The target is N-acetylneuraminate lyase from a fish of the group Clupeocephala, an enzyme that splits the sialic acid N-acetylneuraminate into a simpler sugar and pyruvate. The chain modelled here may be only one domain of it. The binder is a nanobody, a single antibody domain that makes contact mostly through three loops, CDR1 to CDR3. Structures and binding effects alike are computed in this document; none has been measured in a laboratory.

Target sequence: MCPESEMITGLIAATFTPLTPQGELNLAVIGQYVDYLLEKQRVRSVFVNGTTGEGCSLTLQERKQLAEEWCRQGKGKLDQVIIHVGCLSLQDSQELARHAASVGADAIAVISPSFFKPKNAEALQMF
Starting binder: EVQLVESGGGVVQPGGSLRLSCVASRISVDELIVAWYRQTPGNQRDWLATISFNGDTEYADSVKGRFTVSRDNAKNTVYLQMNSLRPEDTALYYCRDEFRGYWGQGTLVTVSS

The predicted pose of the binder on its target:
Amino acid sequence: MCPESEMITGLIAATFTPLTPQGELNLAVIGQYVDYLLEKQRVRSVFVNGTTGEGCSLTLQERKQLAEEWCRQGKGKLDQVIIHVGCLSLQDSQELARHAASVGADAIAVISPSFFKPKNAEALQMF
Amino acid sequence: EVQLVESGGGVVQPGGSLRLSCVASRISVDELIVAWYRQTPGNQRDWLATISFNGDTEYADSVKGRFTVSRDNAKNTVYLQMNSLRPEDTALYYCRDEFRGYWGQGTLVTVSS
């Protein structure tokens, strides 16, 4: 039995949104961020565009760009990429949800810290 | 609570060299992506160079060939080696944690005859 599978399994990291000094998305570092989470924090699942990522301060387009990049960089590496799609506008939330599905998100979340379909109980400890 | 502190700034003649240090605390420097920036009064902070987790480096065209970024894990420090300095390199120099957006406080470099 491999003891490593019992250690940090099931934790979900609420991601920071990397920004340039000018306040624009720094998508170029997301791949390294995935590697950092896996190698140094031993976390295999991420929660994107939540309060830690300041999702409410991002435009709809910025949230889509982050979601797409996290899904692209996480493919084959992360267990789950969870995209927060909650907005004040129901129409915007539905658009973000459709986009998250189209880019391969493993789940969506509408209200932080509530996950719509969390896969394990430890996810709530991160929020 | 990553902390970055720059040092090594000073006055140097044109053509001279200077090495800046960015000492990290509360985190190992190999867990950071560190970039160097510089700023003149009234202007934005210009990106100069980045060193990634794996040690890969990238440079702005304006400094490529003259500046070298490196890392010493034992001293928890990132360096910027600046060679062939010119008066236009006079600026405040900052290091930045590219994940969290934390800045150091800056170190002044003056290139003057």

Residues are numbered by simple counting along each chain, not by an antibody scheme.

The site on the target has two parts. One is a loop, F16 to Q22, rich in prolines and with backbone groups open to hydrogen bonds; N26 lies in a loop nearby. The other is helical and offers V29, Q32, Y33, Y36, K40 and Q41, a mix of greasy, aromatic and polar surface with a positive charge at K40.

In the starting model, the binder's CDR1 and CDR2 lie over the helical part. D30 forms a salt bridge with K40, E31 rests on Y36, I33 touches V29 and Q32, and F53 covers Q32 and Y36. CDR3 reaches both parts: F99 sits on V29 and Y33, while R96 meets L19 and P21 in the loop. Framework residues Y37 and W103 also lean on P21.

Each variant below changes one binder residue in the parent, the best design so far. A replacement is carried forward only if it is predicted to improve on that parent.

## R96→L

R96 is in the binder's CDR3. In the parent, here the starting design, its side chain hydrogen-bonds to the backbone of the target's L19 and lies against P21. Leucine is greasy and uncharged.

For R96→L, the model expects binding to fall, and the parent stays. No dependable placement of L96 emerges, so its contacts can't be read. A likely reason is that leucine's side chain cannot make the hydrogen bond to L19.

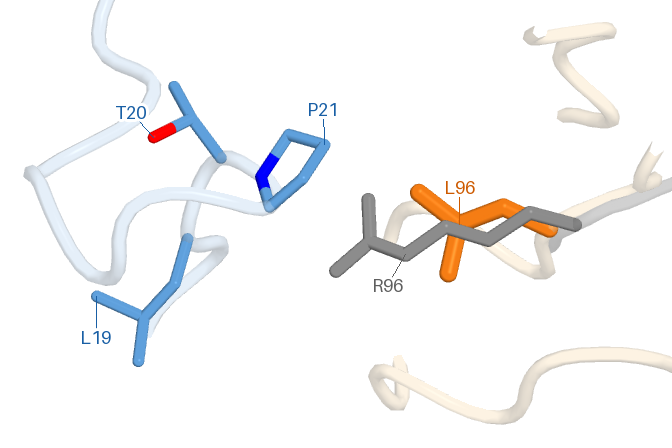
R96→L near target residues L19, T20 and P21, with the old side chain in gray, the new one in orange and the target in blue. In every panel, a dashed line is a polar contact in that particular model; only those that persist from model to model count as bonds in the text.

## E31→F

E31, in CDR1, lies against the target's Y36. Phenylalanine trades its negative charge for an aromatic ring.

Per the run, E31→F appears to be neutral, so the parent is kept. In the model, F31 still touches Y36 and also reaches K40. Perhaps the added aromatic contact makes up for the lost charge, which would otherwise suit a site containing a lysine.

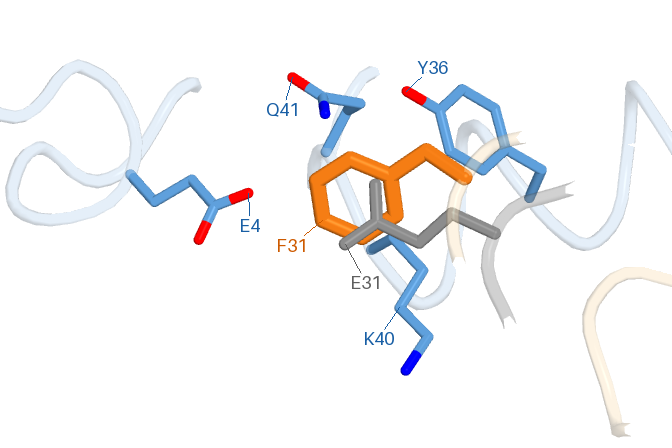
E31→F with target residues E4, Y36, K40 and Q41.

## F99→G

F99, in CDR3, presses its ring against the target's V29 and Y33. Glycine has no side chain beyond a hydrogen.

The likely effect of F99→G is that binding gets much weaker, and the parent remains in place. The model does not settle on a trustworthy arrangement for this variant. The simplest inference is that glycine leaves nothing to cover the greasy and aromatic surface.

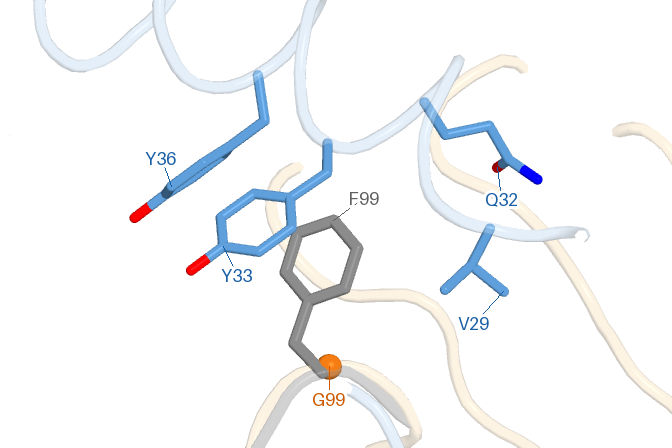
F99→G laid onto the earlier design's pose, with target residues V29, Q32, Y33 and Y36.

## G101→N

G101, also in CDR3, has no steady contact with the target in the parent. Asparagine adds a small polar side chain.

According to the prediction, G101→N makes the binder far better at holding the target, and this variant becomes the new parent. N101's side chain hydrogen-bonds to the backbone of T17 and L19 and rests against P18 and L19. Elsewhere, F53 gives up Q32 but gains D35, E39 and K40, while I33 loses V29 and R96 loses P21. The likely reason is that a polar side chain now meets backbone groups that glycine could not reach.

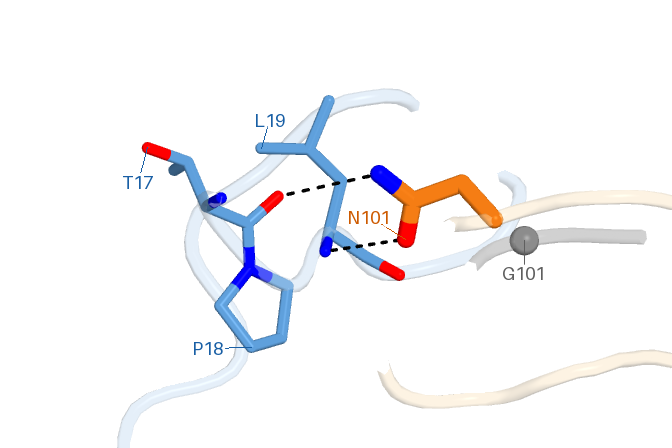
G101→N with target residues T17, P18 and L19.

## F99→P

In the new parent, F99 sits on the target's Q32, Y33 and Y36. Proline is smaller, lacks an aromatic ring and stiffens the backbone.

Under F99→P, predicted affinity for the target goes down sharply, and the parent is unchanged. The modelled complex is too uncertain to give contacts for P99. Proline's rigidity may disturb the loop, and its small side chain offers less cover than phenylalanine.

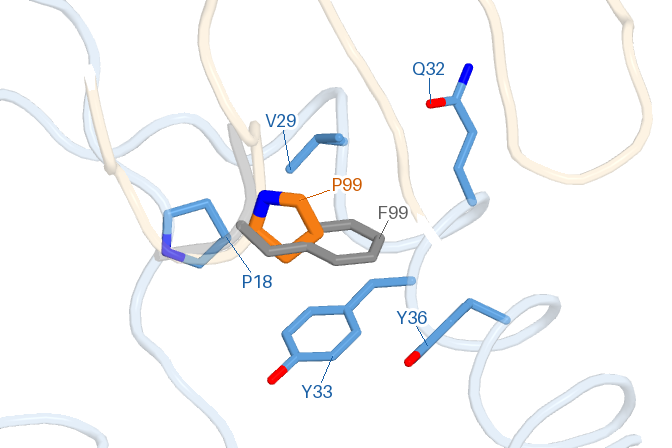
F99→P with target residues P18, V29, Q32, Y33 and Y36.

## E98→R

E98, next door in CDR3, makes only slight contact with the target's P18, N26 and V29. Arginine reverses its charge and is longer.

E98→R, applied to this binder, is predicted to yield a much looser binder of the target; the parent stands. No reliable position for R98 comes out of the model. The parent's few contacts don't explain so large a loss, though the reversed charge and greater bulk are possible causes.

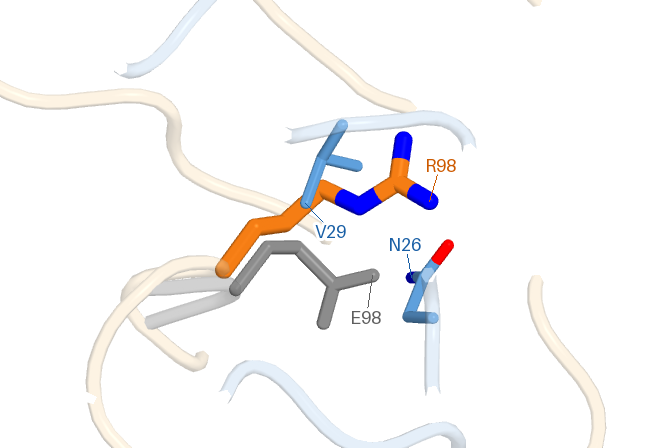
E98→R with target residues N26 and V29.

## R100→I

R100, in CDR3, lies against the target's F16. Isoleucine is shorter, greasy and uncharged.

For R100→I, the model expects binding to fall steeply, so R100 stays. The variant gives no firm picture of where I100 goes. Greasiness alone should not be a problem beside F16, so the loss of arginine's length or charge is the more likely cause; the contacts cannot separate the two.

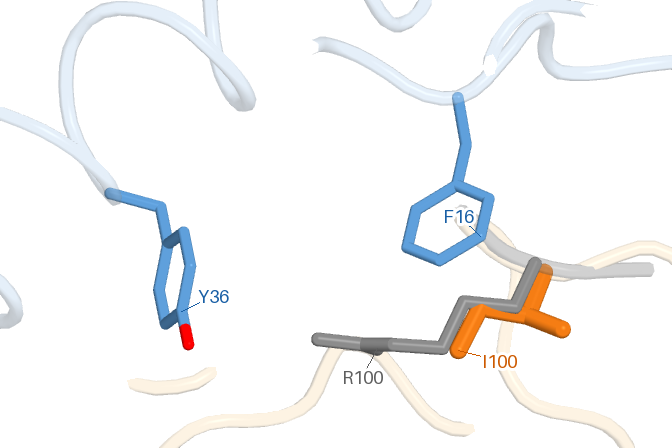
R100→I with target residues F16 and Y36.

## F53→R

F53, in CDR2, touches D35, Y36, E39 and K40 on the target's helical face. Arginine replaces the ring with a long, positively charged chain.

Per the run, F53→R appears to compromise binding severely, and the parent is retained. R53's placement is not predicted with confidence. The acids D35 and E39 might seem to welcome a positive charge, but the likely cost is the lost aromatic ring, with K40's like charge close by.

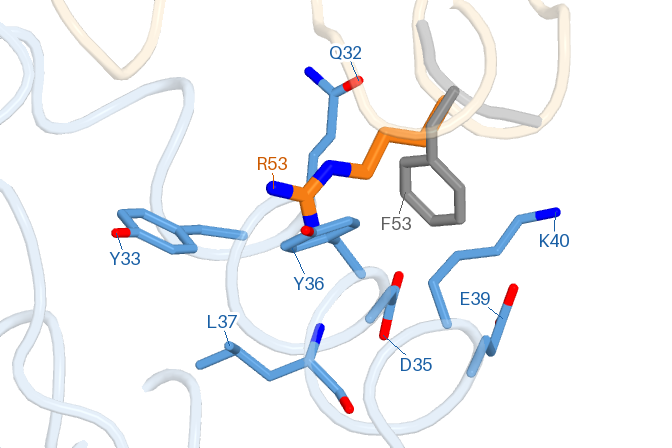
F53→R laid onto the earlier design's pose, with target residues Q32, Y33, D35, Y36, L37, E39 and K40.

## D30→Q

D30, in CDR1, forms a salt bridge with the target's K40. Glutamine is polar but carries no charge.

The likely effect of D30→Q is that binding gets weaker, and D30 remains in the parent. Q30 only grazes K40 in the model. This fits simple charge chemistry: a neutral side chain cannot form the salt bridge.

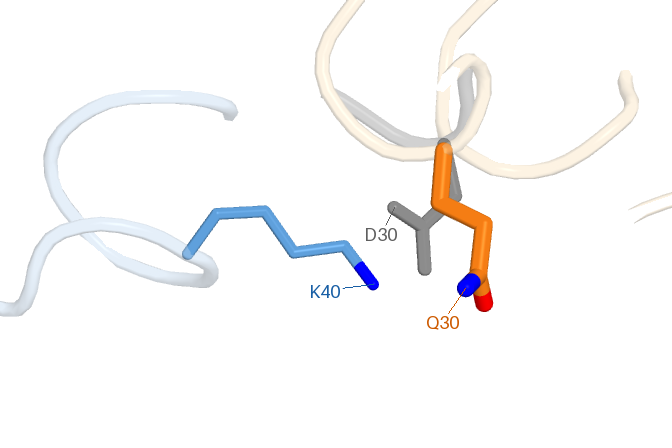
D30→Q with target residue K40.

## R96→I

In this parent, R96's side chain keeps its hydrogen bond to the backbone of the target's L19 but no longer lies on P21. Isoleucine is another greasy, uncharged choice, branched close to the backbone.

According to the prediction, R96→I makes the binder far worse at holding the target, so the parent carries on. The model offers no secure arrangement for I96. As with leucine, the side chain has no group for hydrogen bonding, which probably matters here.

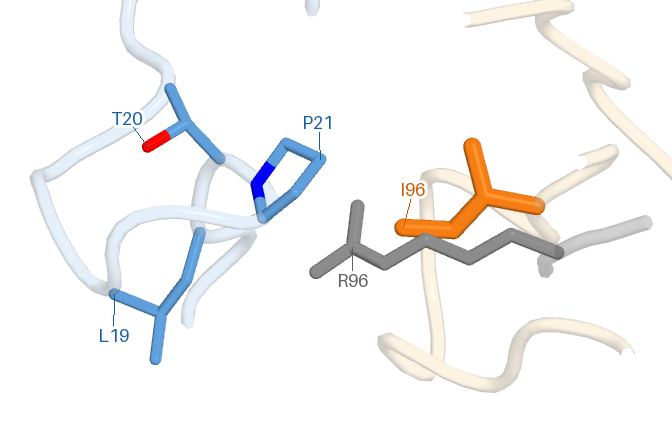
R96→I with target residues L19, T20 and P21.

## F99→I

F99 still covers the target's Q32, Y33 and Y36. Isoleucine stays greasy but is smaller and has no ring.

Under F99→I, predicted affinity for the target goes up, and the variant becomes the new parent. I99 touches F16, V29 and Y33, giving up Q32 and Y36. A compact greasy side chain may simply suit this mostly greasy and aromatic patch better than a large flat ring.

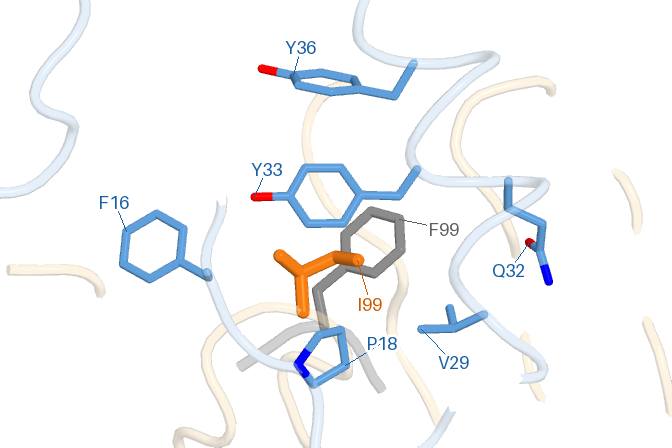
F99→I with target residues F16, P18, V29, Q32, Y33 and Y36.

## E31→D

E31 again rests on the target's Y36. Aspartate keeps the negative charge on a shorter side chain.

E31→D, applied to this binder, is predicted to yield a tighter binder of the target, and D31 joins the parent. D31 both touches Y36 and hydrogen-bonds to it, while I99 loses its contact with V29. The new hydrogen bond is the likely gain, made possible by the shorter acid.

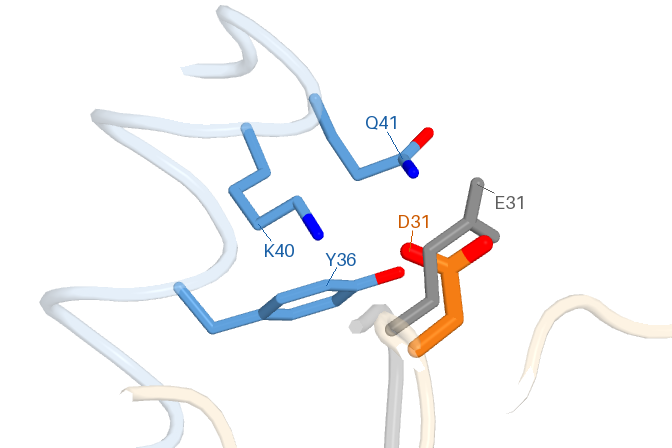
E31→D with target residues Y36, K40 and Q41.

## F53→P

In this parent, F53 lies on the target's Q32 and Y36. Proline is smaller, rigid and not aromatic.

For F53→P, the model expects binding to fall, and F53 is kept. P53 touches Y36 and K40 but not Q32. Other contacts go too: D30 loses its salt bridge with K40, and R96 comes away from P21. The missing ring and the lost salt bridge may both contribute.

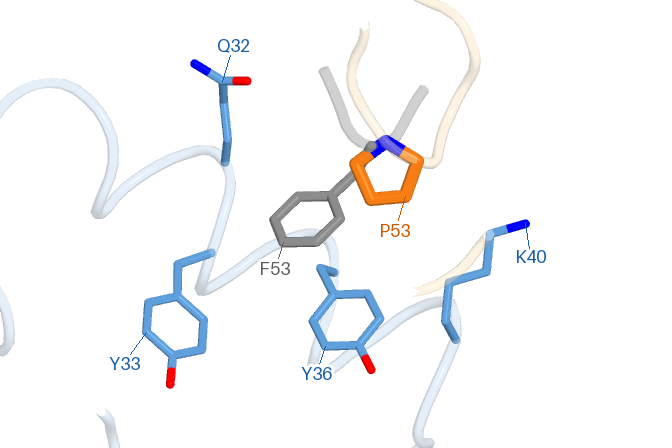
F53→P with target residues Q32, Y33, Y36 and K40.

## F53→M

The same F53, on Q32 and Y36, now gives way to methionine, which is greasy and flexible but has no ring.

Per the run, F53→M appears to compromise binding, so the parent holds its place. M53 still touches Y36, and its backbone hydrogen-bonds to Q32. Since greasy contact survives, the absence of an aromatic ring is the likelier reason.

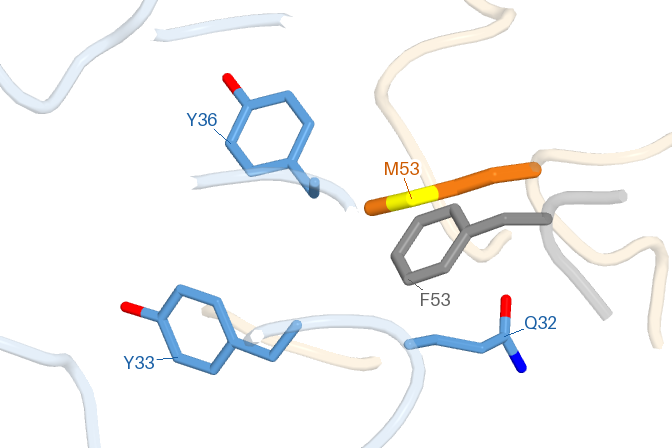
F53→M with target residues Q32, Y33 and Y36.

## N101→P

N101's side chain hydrogen-bonds to the backbone of the target's T17 and L19 and touches P18 and L19. Proline has no polar side-chain group.

The likely effect of N101→P is that binding gets much weaker, and the parent keeps N101. P101 touches only L19. R96 gains a hydrogen bond to the backbone of T20, but D31 loses its bond to Y36. The loss of asparagine's two hydrogen bonds is the most direct explanation.

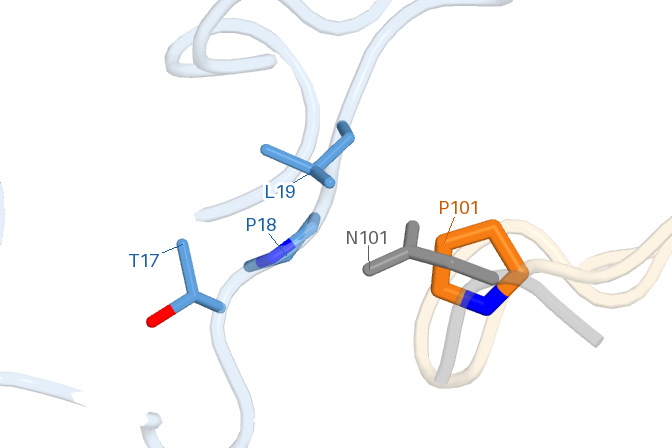
N101→P with target residues T17, P18 and L19.

## R96→Y

R96 now both hydrogen-bonds to the backbone of the target's L19 and lies on P21. Tyrosine can hydrogen-bond too, but is aromatic and uncharged.

According to the prediction, R96→Y makes the binder worse at holding the target, and R96 stays. Y96 keeps the hydrogen bond to L19 but loses P21, while F53 gains D35 and K40. The lost P21 contact may matter, though the contacts don't fully account for the result.

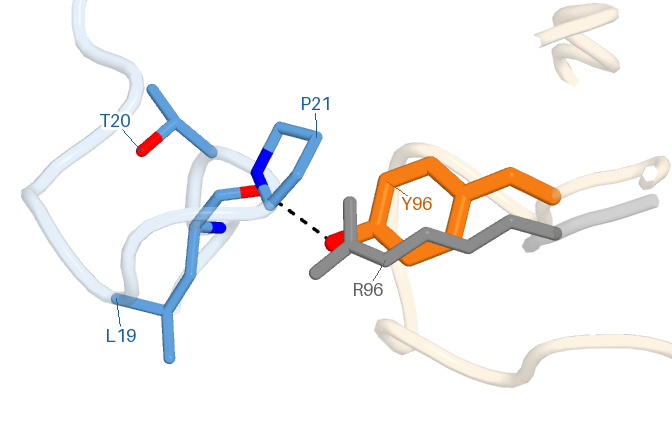
R96→Y with target residues L19, T20 and P21.

## F53→Y

F53 lies on the target's Q32 and Y36. Tyrosine keeps the ring and adds a hydroxyl.

Under F53→Y, predicted affinity for the target holds steady, so the parent is unchanged. Y53 touches D35, Y36, E39 and K40 and hydrogen-bonds to E39, but leaves Q32. I99 regains V29, and R96 loses P21. These gains and losses may roughly cancel, with the ring preserved throughout.

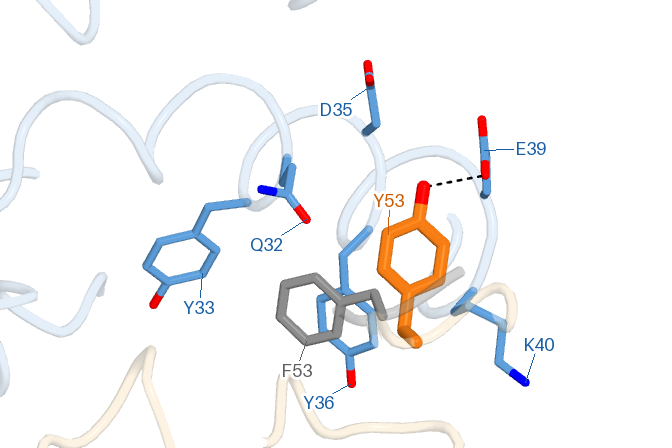
F53→Y with target residues Q32, Y33, D35, Y36, E39 and K40.

## The best design

The best design overall carries three replacements: G101→N, F99→I and E31→D. It is predicted to bind far better than the starting design, and its modelled interface is confident.

Final binder: EVQLVESGGGVVQPGGSLRLSCVASRISVDDLIVAWYRQTPGNQRDWLATISFNGDTEYADSVKGRFTVSRDNAKNTVYLQMNSLRPEDTALYYCRDEIRNYWGQGTLVTVSS

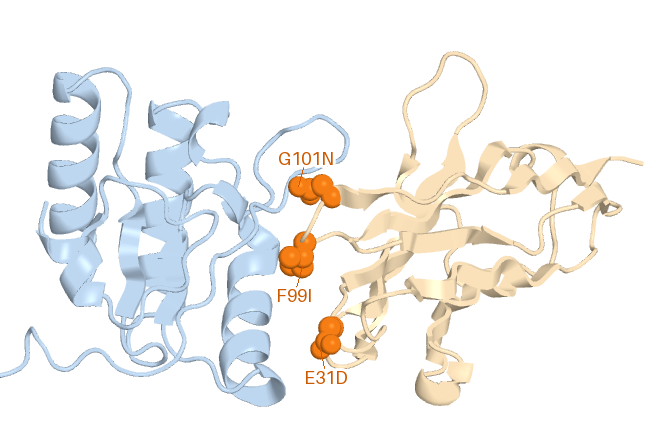
The whole final complex, with the target in pale blue, the binder in pale orange and the side chains that differ from the start as orange spheres.

## What this target wants from a binder

On the proline-rich loop, the predictions favor side chains that hydrogen-bond to the target's backbone. Asparagine at 101 does this at T17 and L19; glycine and proline there are both predicted to be much poorer. Arginine at 96 bonds to L19, and leucine, isoleucine and tyrosine all do worse. Tyrosine keeps that bond, so the bond alone is not enough. Arginine is also favored at 100, beside F16, although isoleucine is the only alternative tried.

Between loop and helix, position 99 favors a compact greasy side chain. Isoleucine is preferred to phenylalanine, while glycine and proline are strongly disfavored.

On the helical part, position 53 favors an aromatic ring over Y36. Phenylalanine and tyrosine are predicted to be equivalent; methionine, proline and especially arginine fall behind. Position 30 favors aspartate, whose charge pairs with K40. At 31, aspartate gains a hydrogen bond to Y36 and is preferred to glutamate. Phenylalanine matched glutamate in the starting design, so charge alone does not decide this position.

The predictions advise against removing the acid at 30, reversing the charge at 98, or placing proline at 53, 99 or 101. The reason at 98 remains unclear. I33, Y37, S52 and W103 also touch the target in the final model, but no replacement tests them, so their importance is open.